A histidine on a loop of the Bacteroidota hexitol phosphatase HxpB, set between two prolines, is the most distinctive residue of this site. Around it the target presents a second histidine, a patch of helical isoleucines and alanines, and several lysines.

Target sequence: MNFEAVIFDMDGVLIDSEPFWRKAEIEVFKTVGLNLTEADCMKTTGYRFDEVVEYWFHQSPWHGKTTAQIAEEVISKMEHYMLHEAPLMQGVEETVKHAQALGYKTAVASSSAIKLIRAMAQRLGGQHLFQALVSAEFEAHGKPHPAVFLTAAKQLGVKPERCLVIEDSIAGVIAAKAAKMTCVAIPYSFDFENPKFAIADFKFHNMLELKSWLQ

Starting minibinder, 94 residues: MIELDEDEYLKLWDKFFEKAEKAFKKFAKEYGLSENDKGDFIYLFDIVFAFGDFDDKSFKPFYSKFDDTTRKIFFEIYEKVWKEVWKEFLKEKK

Predicted starting complex, target first:
Amino acid sequence: MNFEAVIFDMDGVLIDSEPFWRKAEIEVFKTVGLNLTEADCMKTTGYRFDEVVEYWFHQSPWHGKTTAQIAEEVISKMEHYMLHEAPLMQGVEETVKHAQALGYKTAVASSSAIKLIRAMAQRLGGQHLFQALVSAEFEAHGKPHPAVFLTAAKQLGVKPERCLVIEDSIAGVIAAKAAKMTCVAIPYSFDFENPKFAIADFKFHNMLELKSWLQ
Amino acid sequence: MIELDEDEYLKLWDKFFEKAEKAFKKFAKEYGLSENDKGDFIYLFDIVFAFGDFDDKSFKPFYSKFDDTTRKIFFEIYEKVWKEVWKEFLKEKK
């Protein structure tokens, strides 16, 4: 293994945020008369949130608030959850510190808004743990487009073939491979047996397995 | 062979991604595919572009549910889009 950098996805990799996304979505969309279930919210998992709001608006147009206002309200609730309530994934703190002690440059590359990435980083003891925080909100396209990972590699000053990406989603794995990077998948337990993860280079159950594998 | 630098690769990917997604979304709608099936087609398109090799067995979970006719139409669309994007890219590279 000849990696120089580890690039972490955020949601579902560093922080167990998906239940909070669903909670915030259900609460805010209800204010415009859209009664989403958790199953409805799961249909749009992994997409950039402005795209999620546009999807629901076109399905069931509402009045009273713009799509931008809805997106902002959800993101504000999520910022609070990221900073105060959503738990870190198992083994995250020790795995990130272990990677840095081994000399790896580290970054976060996420579909989530930059303010959410910063809130999560504060939970890990501040942004100094990561040399780059990259949000797909500033890219023309989100995952599975490779731009967010290529931007992270550029900010770290590391060639893509020397980068290791840690992902929990199919879209994220595709993005990492499109960026010509090595990808470790750490899917949620309910999705671990999904055969589509065969496109990842490695698959582990949790961050502690990644920590033991890193040298 | 033509080597691509990273900026050229991203430009090619952006063109390809946009044309391909439109083409496959139209195809998926025309054939009445579910949202999950549309997602699988879009991902398969992205995978083939990223890896350059459709015959990799790791891609099978993305296409095995579709019959031979549907898979053939997918690859005809893929090749058409790729040829258009590549031709435009080569003109610009001159």
């Amino acid at each position: 293994m000849n990696f120089e950098a580890v690039i972490f996805d955020m949601d579902g990799v560093l922080i167990d945020s998906e239940p909070f996304w669903r909670k915030a979505e259900i609460e805010v969309f209800k204010t415009v008369g859209l009664n989403l279930t958790e199953a409805d919210c799961m249909k749009t998992t992994g997409y950039r949130f402005d795209e999620v709001v546009e999807y629901w608006f076109h399905q069931s147009p509402w009045h009273g608030k713009t799509t931008a206002q809805i997106a902002e309200e959800v993101i504000s609730k999520m910022e609070h959850y990221m900073l105060h309530e959503a738990p870190l994934m198992q083994g995250v703190e020790e795995t990130v510190k272990h990677a840095q002690a081994l000399g790896y440059k580290t970054a976060v590359a996420s579909s989530s808004a930059i303010k959410l990435i910063r809130a999560m980083a504060q939970r890990l003891g501040g942004q100094h743990l990561f040399q780059a925080l990259v949000s797909a909100e500033f890219e023309a396209h989100g995952k599975p487009h490779p731009a967010v990972f290529l931007t992270a590699a550029k900010q770290l000053g590391v060639k893509p073939e020397r980068c290791l990406v840690i992902e929990d989603s199919i879209a994220g794995v595709i993005a990492a491979k499109a960026a010509k990077m090595t990808c470790v998948a750490i899917p949620y337990s309910f999705d671990f047996e999904n055969p589509k993860f065969a496109i990842a280079d490695f698959k582990f159950h949790n961050m502690l397995e990644l920590k033991s594998w890193l040298q | 062979m033509i080597e691509l630098d990273e900026d050229e690769y991203l430009k090619l990917w952006d063109k390809f991604f946009e044309k391909a997604e439109k083409a496959f979304k139209k195809f998926a709608k025309e054939y009445g595919l579910s949202e999950n099936d549309k997602g699988d087609f879009i991902y398969l398109f992205d995978i083939v572009f990223a890896f350059g090799d459709f015959d990799d067995k790791s891609f099978k979970p993305f296409y095995s549910k579709f019959d031979d006719t549907t898979r053939k139409i997918f690859f005809e669309i893929y090749e058409k889009v790729w040829k258009e994007v590549w031709k435009e890219f080569l003109k610009e590279k001159k």

All structures and effects here come from a structural model, so they are plausible predictions that no experiment has checked.

At the start, the binder's helix 1 lays Trp13, Asp14 and Phe17 against that histidine, target His145. Helix 2 meets target Ile174 through Tyr43 and Ile47, and helix 3 covers the target from Pro195 to Ile199. Each variant is made from the incumbent, the best design so far, and compared with it.

## Variant 1: S58K

S58K, in binder helix 3, is predicted to strengthen binding. Ser58 rests against target Ala198 and Ile199, whereas the lysine only grazes them. Elsewhere, binder Tyr9 gains packing on target Ala178, and binder Phe51 on target Ile199. Helix 1 loses the Asp7 salt bridge to target Lys154, along with the Phe17 packing and Glu18 hydrogen bond at target His141. This mixed exchange does not clearly explain the gain. Lys58 is carried forward.

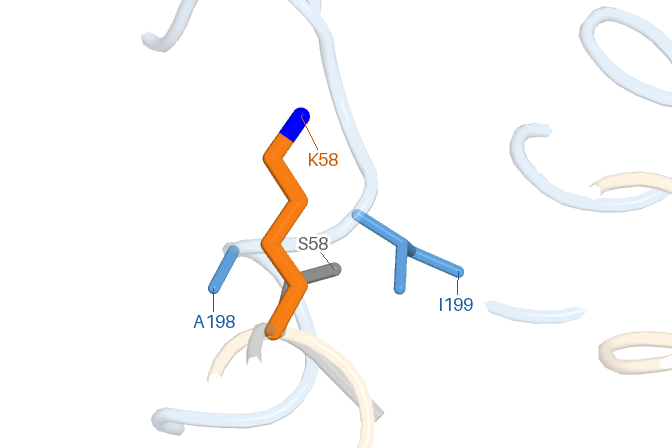
S58K beside target Ala198 and Ile199, with the old side chain in gray, the new one in orange and target residues in blue. Dashes in these pictures mark polar contacts in a single prediction; the text follows the consensus of the predictions, so the two can differ.

## Variant 2: D46F

The helix 2 substitution D46F is predicted to be helpful. Asp46 hardly reaches target Pro144 and Ile174, while the phenylalanine settles against Pro144. Binder Phe17 also gains contact with target His141 and Pro144, and binder Leu10 with target Ala147. An aromatic ring probably suits this nonpolar spot better than a carboxylate, which is costly to shield from water. Phe46 joins the incumbent.

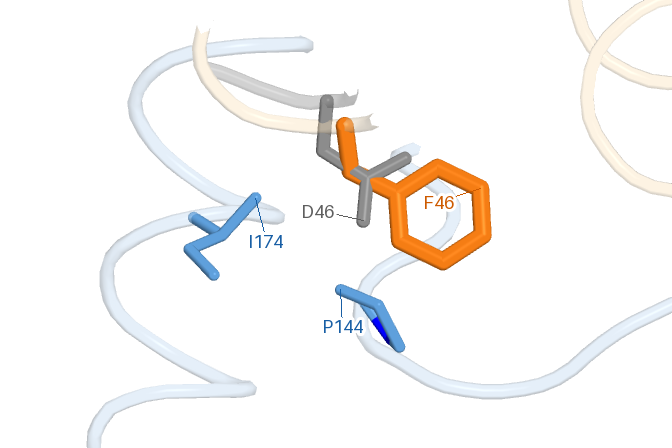
D46F with target Pro144 and Ile174.

## Variant 3: A50P

A50P, also in helix 2, is predicted to weaken binding greatly. Both residues touch target Ala178, but proline loses the backbone hydrogen bond that Ala50 makes to target Lys180. Proline also lacks an amide hydrogen and tends to distort helices, which may add to the cost. A new contact between binder Glu6 and target Pro160 does not compensate, and Ala50 stays.

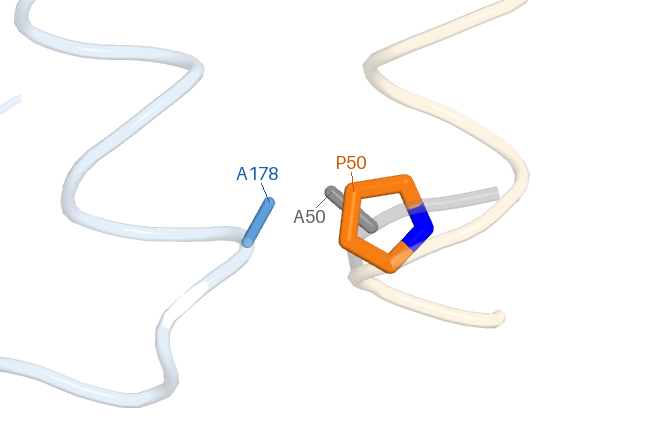
A50P next to target Ala178.

## Variant 4: P61S

In helix 3, P61S is predicted to be harmful. The Pro61 ring lies against target Pro195 and Lys196, whereas serine merely brushes target Pro195 and Ala198. The loss of nonpolar packing is the likely cause, even though binder Tyr43 picks up a contact with target Tyr47. The incumbent keeps its proline.

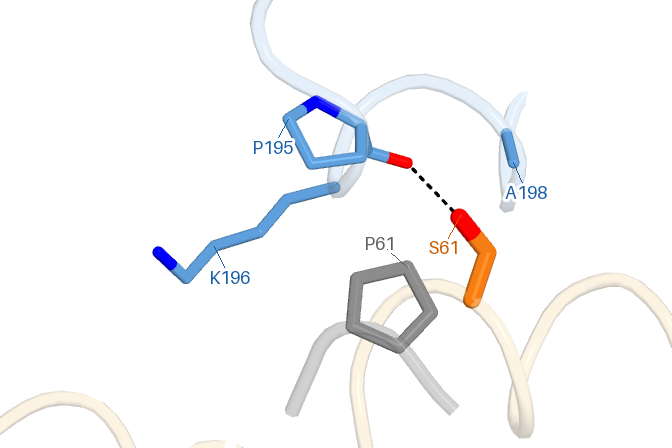
P61S with target Pro195, Lys196 and Ala198.

## Variant 5: W13Y+F17Y

Together, the helix 1 substitutions W13Y+F17Y are predicted to weaken binding sharply. Tyr13 keeps the tryptophan's target partners, His145, Pro146 and Ala178. Tyr17 holds on to target His141 but lets go of Pro144 and His145. The pair may fit the histidine loop less closely, though this variant cannot divide the blame between them. Neither is kept.

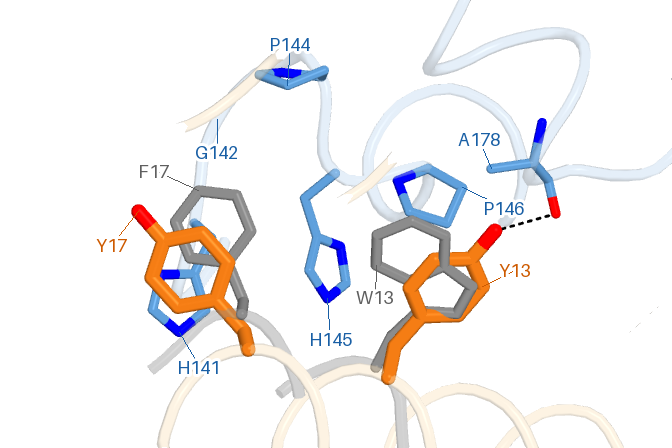
W13Y+F17Y among target His141, Pro144, His145, Pro146 and Ala178.

## Variant 6: G39Q+I47L

G39Q+I47L, both in helix 2, is predicted to strengthen binding. Binder Gly39 has no lasting target contact, while glutamine reaches far enough to hydrogen-bond with target Tyr47. Binder Leu47 retains the isoleucine's contact with target Ile174 and extends to Ile199, which binder Phe51 no longer touches. The polar bond, the reshaped hydrophobic packing or both could account for the gain. Both substitutions are carried forward.

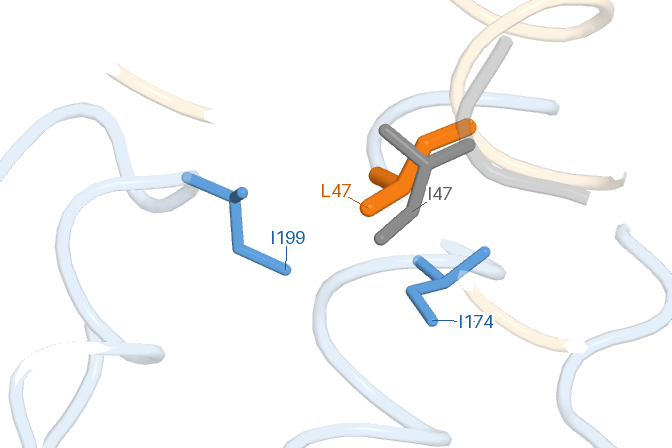
I47L with target Ile174 and Ile199.

## Variant 7: W13Y

On its own, W13Y is predicted to be harmful. Tyrosine still meets target His145, Pro146 and Ala178, but its neighbors in helix 1 lose packing: Leu10 on target Ala147, Phe17 on target Pro144, and Glu18 on target His141. The larger indole may help seat the whole helix against the target. Trp13 remains.

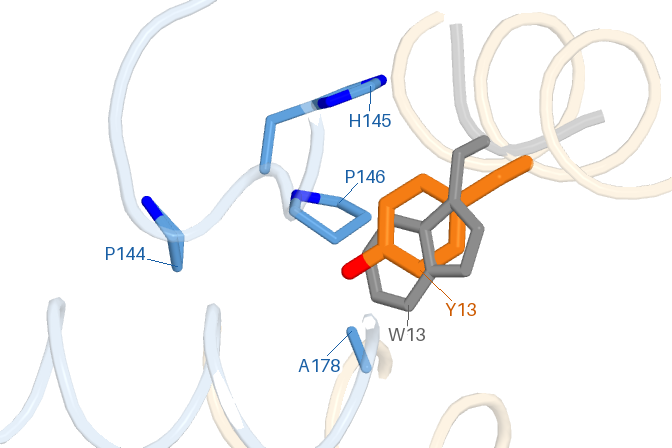
W13Y against target Pro144, His145, Pro146 and Ala178.

## Variant 8: F46A

F46A, in helix 2, is predicted to weaken binding. Alanine still touches target Pro144, though with only a methyl group, and binder Phe17 loses contact with target His145. Since phenylalanine outperforms both aspartate and alanine here, its benefit probably comes from the ring filling space and goes beyond removing a charge. Phe46 is retained.

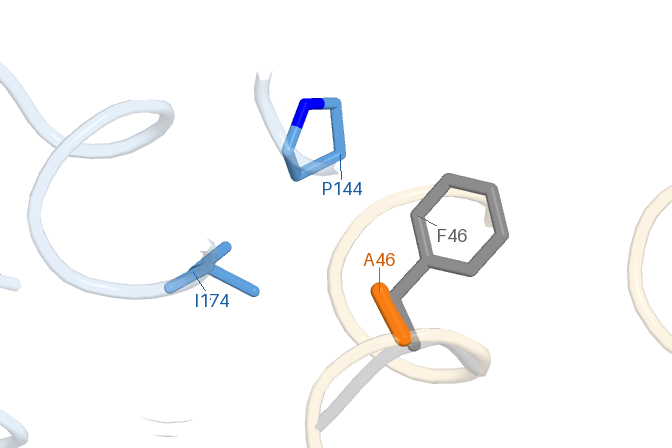
F46A beside target Pro144 and Ile174.

## Variant 9: E6W

Near the start of helix 1, E6W is predicted to be harmless, with no clear gain. Glu6 leans on target Leu150 and forms a salt bridge with target Lys154. Tryptophan gives up the bridge, keeps the leucine contact and spreads onto target Pro160 and Lys180. The added packing appears to offset the lost charge pair. The incumbent is unchanged.

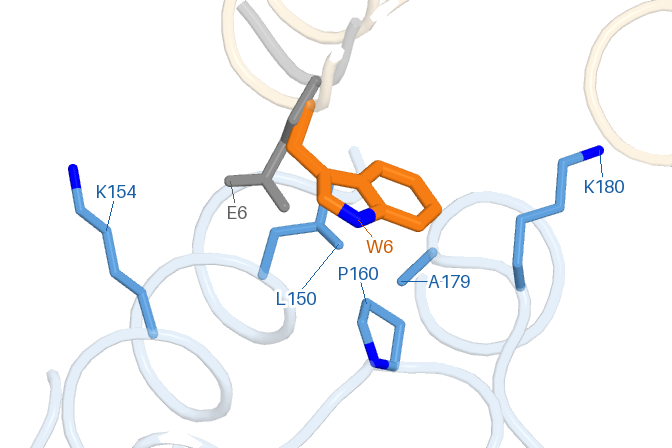
E6W with target Leu150, Lys154, Pro160 and Lys180.

## Variant 10: F17Y

F17Y alone is predicted to leave binding about the same. The tyrosine ring stays on target His141 and His145 while losing Pro144, so the added hydroxyl seems tolerable with binder Trp13 present. The large loss in variant 5 may therefore reflect W13Y aggravated by its partner, although that pair was made from an earlier incumbent. Phe17 stays.

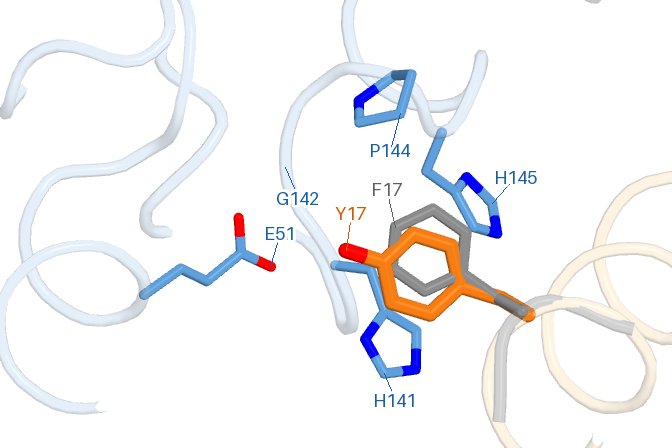
F17Y near target Glu51, His141, Pro144 and His145.

## Variant 11: D55N

The loop substitution D55N is predicted to be neutral. Neither aspartate nor asparagine makes a stable contact with the target, which may be why removing the charge matters so little. Binder Tyr43 loses its packing on target Pro144 without evident cost. The substitution is not adopted.

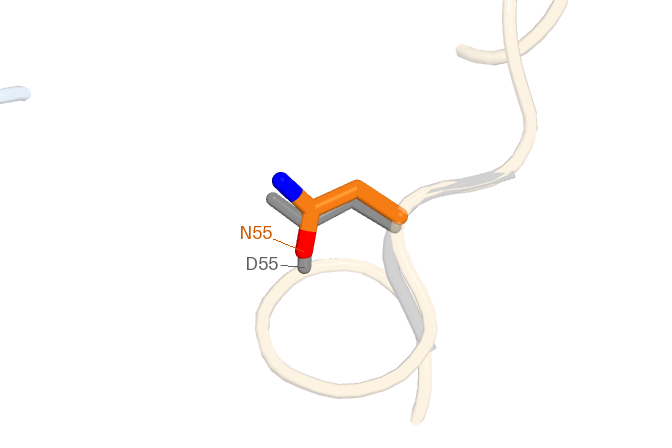
D55N, with no target residue near enough to be drawn.

## Variant 12: Y9S

Y9S, in helix 1, is predicted to weaken binding. Tyr9 hydrogen-bonds to the backbone of target Ala178 and lies against both that residue and target Lys180. Serine keeps none of this, and binder Glu6 also slips off target Leu150. Although serine has a hydroxyl, it presumably lacks the reach and surface that the ring supplies. Tyr9 is kept.

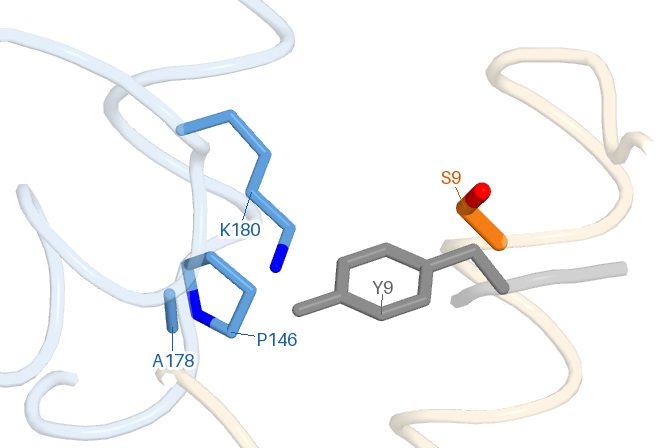
Y9S with target Pro146, Ala178 and Lys180.

## Variant 13: D7W

D7W, also in helix 1, is predicted to make little difference. In the incumbent, Asp7 only skims target Lys154, and tryptophan finds no regular partner at all. Binder Lys65 comes close to the like-charged target Lys196, with no apparent penalty. Extra bulk seems to offer nothing where it does not meet the target. Asp7 remains.

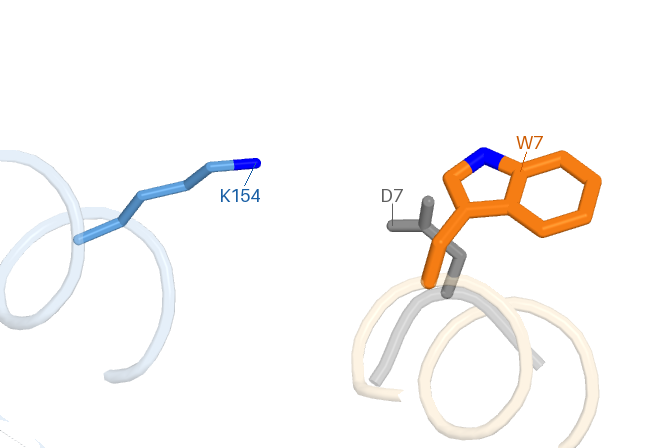
D7W and target Lys154.

## Variant 14: I2K+W13Y

The combination I2K+W13Y is predicted to be harmful. Position 2, in the binder's N-terminal loop, does not engage the target as either residue. Tyr13 again keeps the tryptophan's partners while its neighbors lose theirs: binder Leu10 leaves target Ala147, and binder Phe17 leaves target His145. The resemblance to variant 7 points to W13Y as the likely cause. Both substitutions are discarded.

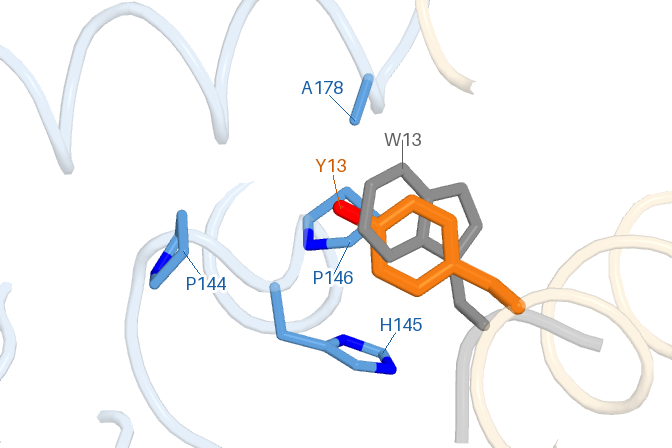
W13Y beside target Pro144, His145, Pro146 and Ala178.

## Variant 15: F17Y+D55N

F17Y+D55N is predicted to neither strengthen nor weaken binding. This time Tyr17 preserves all of the phenylalanine's packing on target His141, Pro144 and His145, and Asn55 stays clear of the interface. The result agrees with the behavior of each substitution alone, and the incumbent stands.

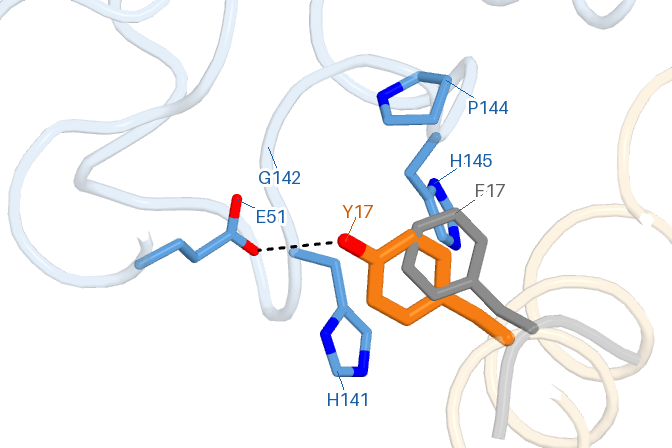
F17Y with target Glu51, His141, Pro144 and His145.

## Variant 16: F62Y

In helix 3, F62Y is predicted to be harmless but no improvement. Like phenylalanine, tyrosine nestles against target Ile170, Lys196 and Ile199, and it adds a hydrogen bond to the Lys196 backbone. Binder Phe59 also gains contact with target Ile199. The new bond may only repay the cost of taking the hydroxyl out of water. Phe62 stays.

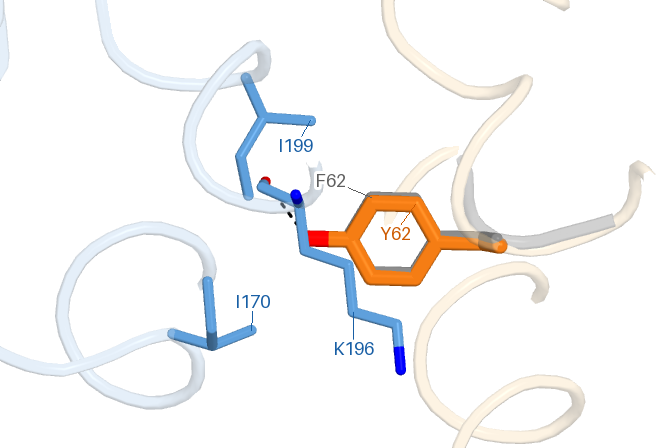
F62Y among target Ile170, Lys196 and Ile199.

## Variant 17: K58P

K58P is predicted to leave binding essentially unchanged. Lys58 now rests on target Ile199, and proline touches both that residue and target Ala198. Position 58 lies early in helix 3, where proline is generally easier to accommodate, and unlike A50P this substitution costs no hydrogen bond to the target. Lys58 is retained.

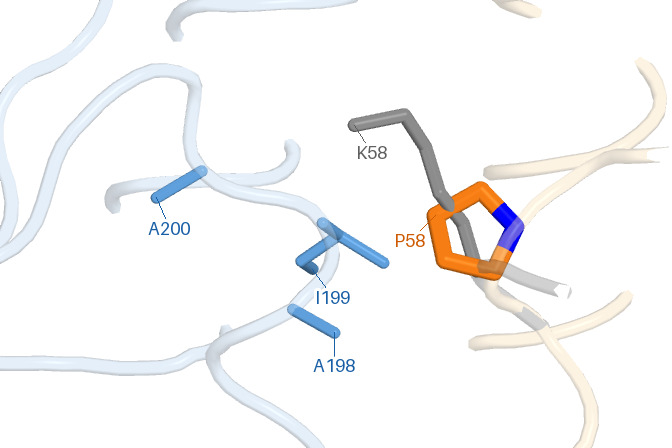
K58P next to target Ala198, Ile199 and Ala200.

## Variant 18: F62H

The helix 3 substitution F62H is predicted to weaken binding. Histidine keeps the contact with target Lys196 and hydrogen-bonds to its backbone, but loses target Ile170 and Ile199. Tyrosine makes a bond to the same backbone while keeping the isoleucines and is neutral, so hydrophobic coverage appears to be what matters here. The incumbent keeps Phe62.

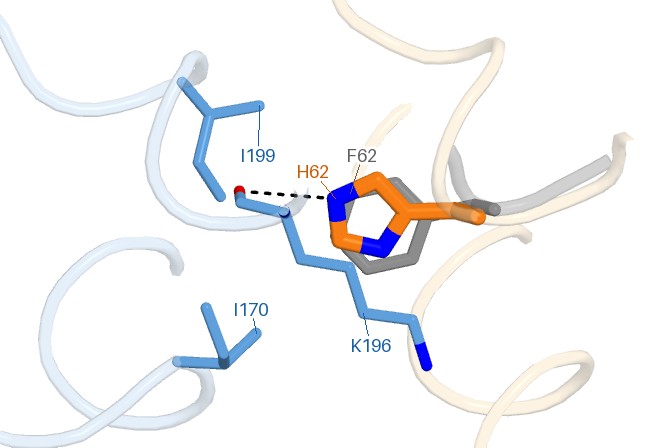
F62H with target Ile170, Lys196 and Ile199.

## The resulting design

The best design is variant 6, which carries G39Q+D46F+I47L+S58K relative to the start. It is predicted to bind far more strongly than the starting design, and its interface is modelled with confidence.

Final sequence: MIELDEDEYLKLWDKFFEKAEKAFKKFAKEYGLSENDKQDFIYLFFLVFAFGDFDDKKFKPFYSKFDDTTRKIFFEIYEKVWKEVWKEFLKEKK

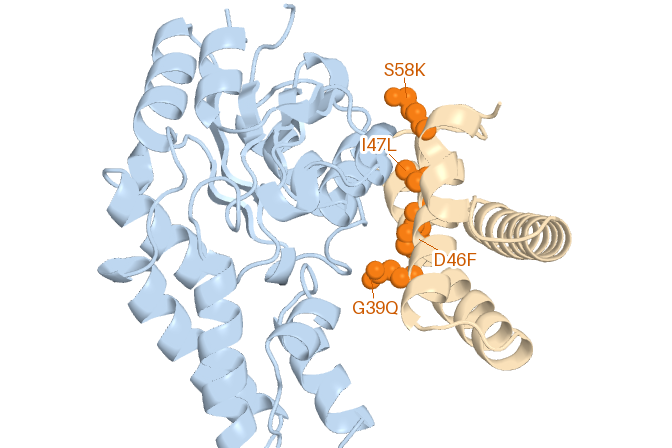
The whole final complex, with the target in pale blue, the binder in pale orange and the side chains that differ from the start as orange spheres.

## What this target wants

Around the target's His141 to Pro146 stretch, the predictions favor a cluster of binder aromatics: tryptophan at 13, phenylalanine or tyrosine at 17, and phenylalanine at 46. Binder Asp14 and Glu18 hydrogen-bond to the histidines, and binder Leu10 and Tyr43 add packing, though no variant tests these four. At target Ala178 and Lys180, the favored partners are a tyrosine at 9, with the reach to bond to the backbone, and an alanine at 50.

Over target Ile170, Ile174 and Ile199, the predictions favor nonpolar cover, notably phenylalanine or tyrosine at binder position 62, with a proline at 61 against nearby target Pro195. Binder Leu47 on this patch and binder Gln39 reaching target Tyr47 are supported only as a pair. Lysine at binder position 58 is preferred to serine for unclear reasons, and proline does about as well.

The predictions argue against proline at binder position 50 and against the smaller or more polar replacements tried at 9, 13, 46, 61 and 62, apart from tyrosine at 62. They show no benefit from tryptophan at 6 or 7 or from removing the charge at 55, and they disfavor gaining a hydrogen bond at the expense of packing on the target's isoleucines.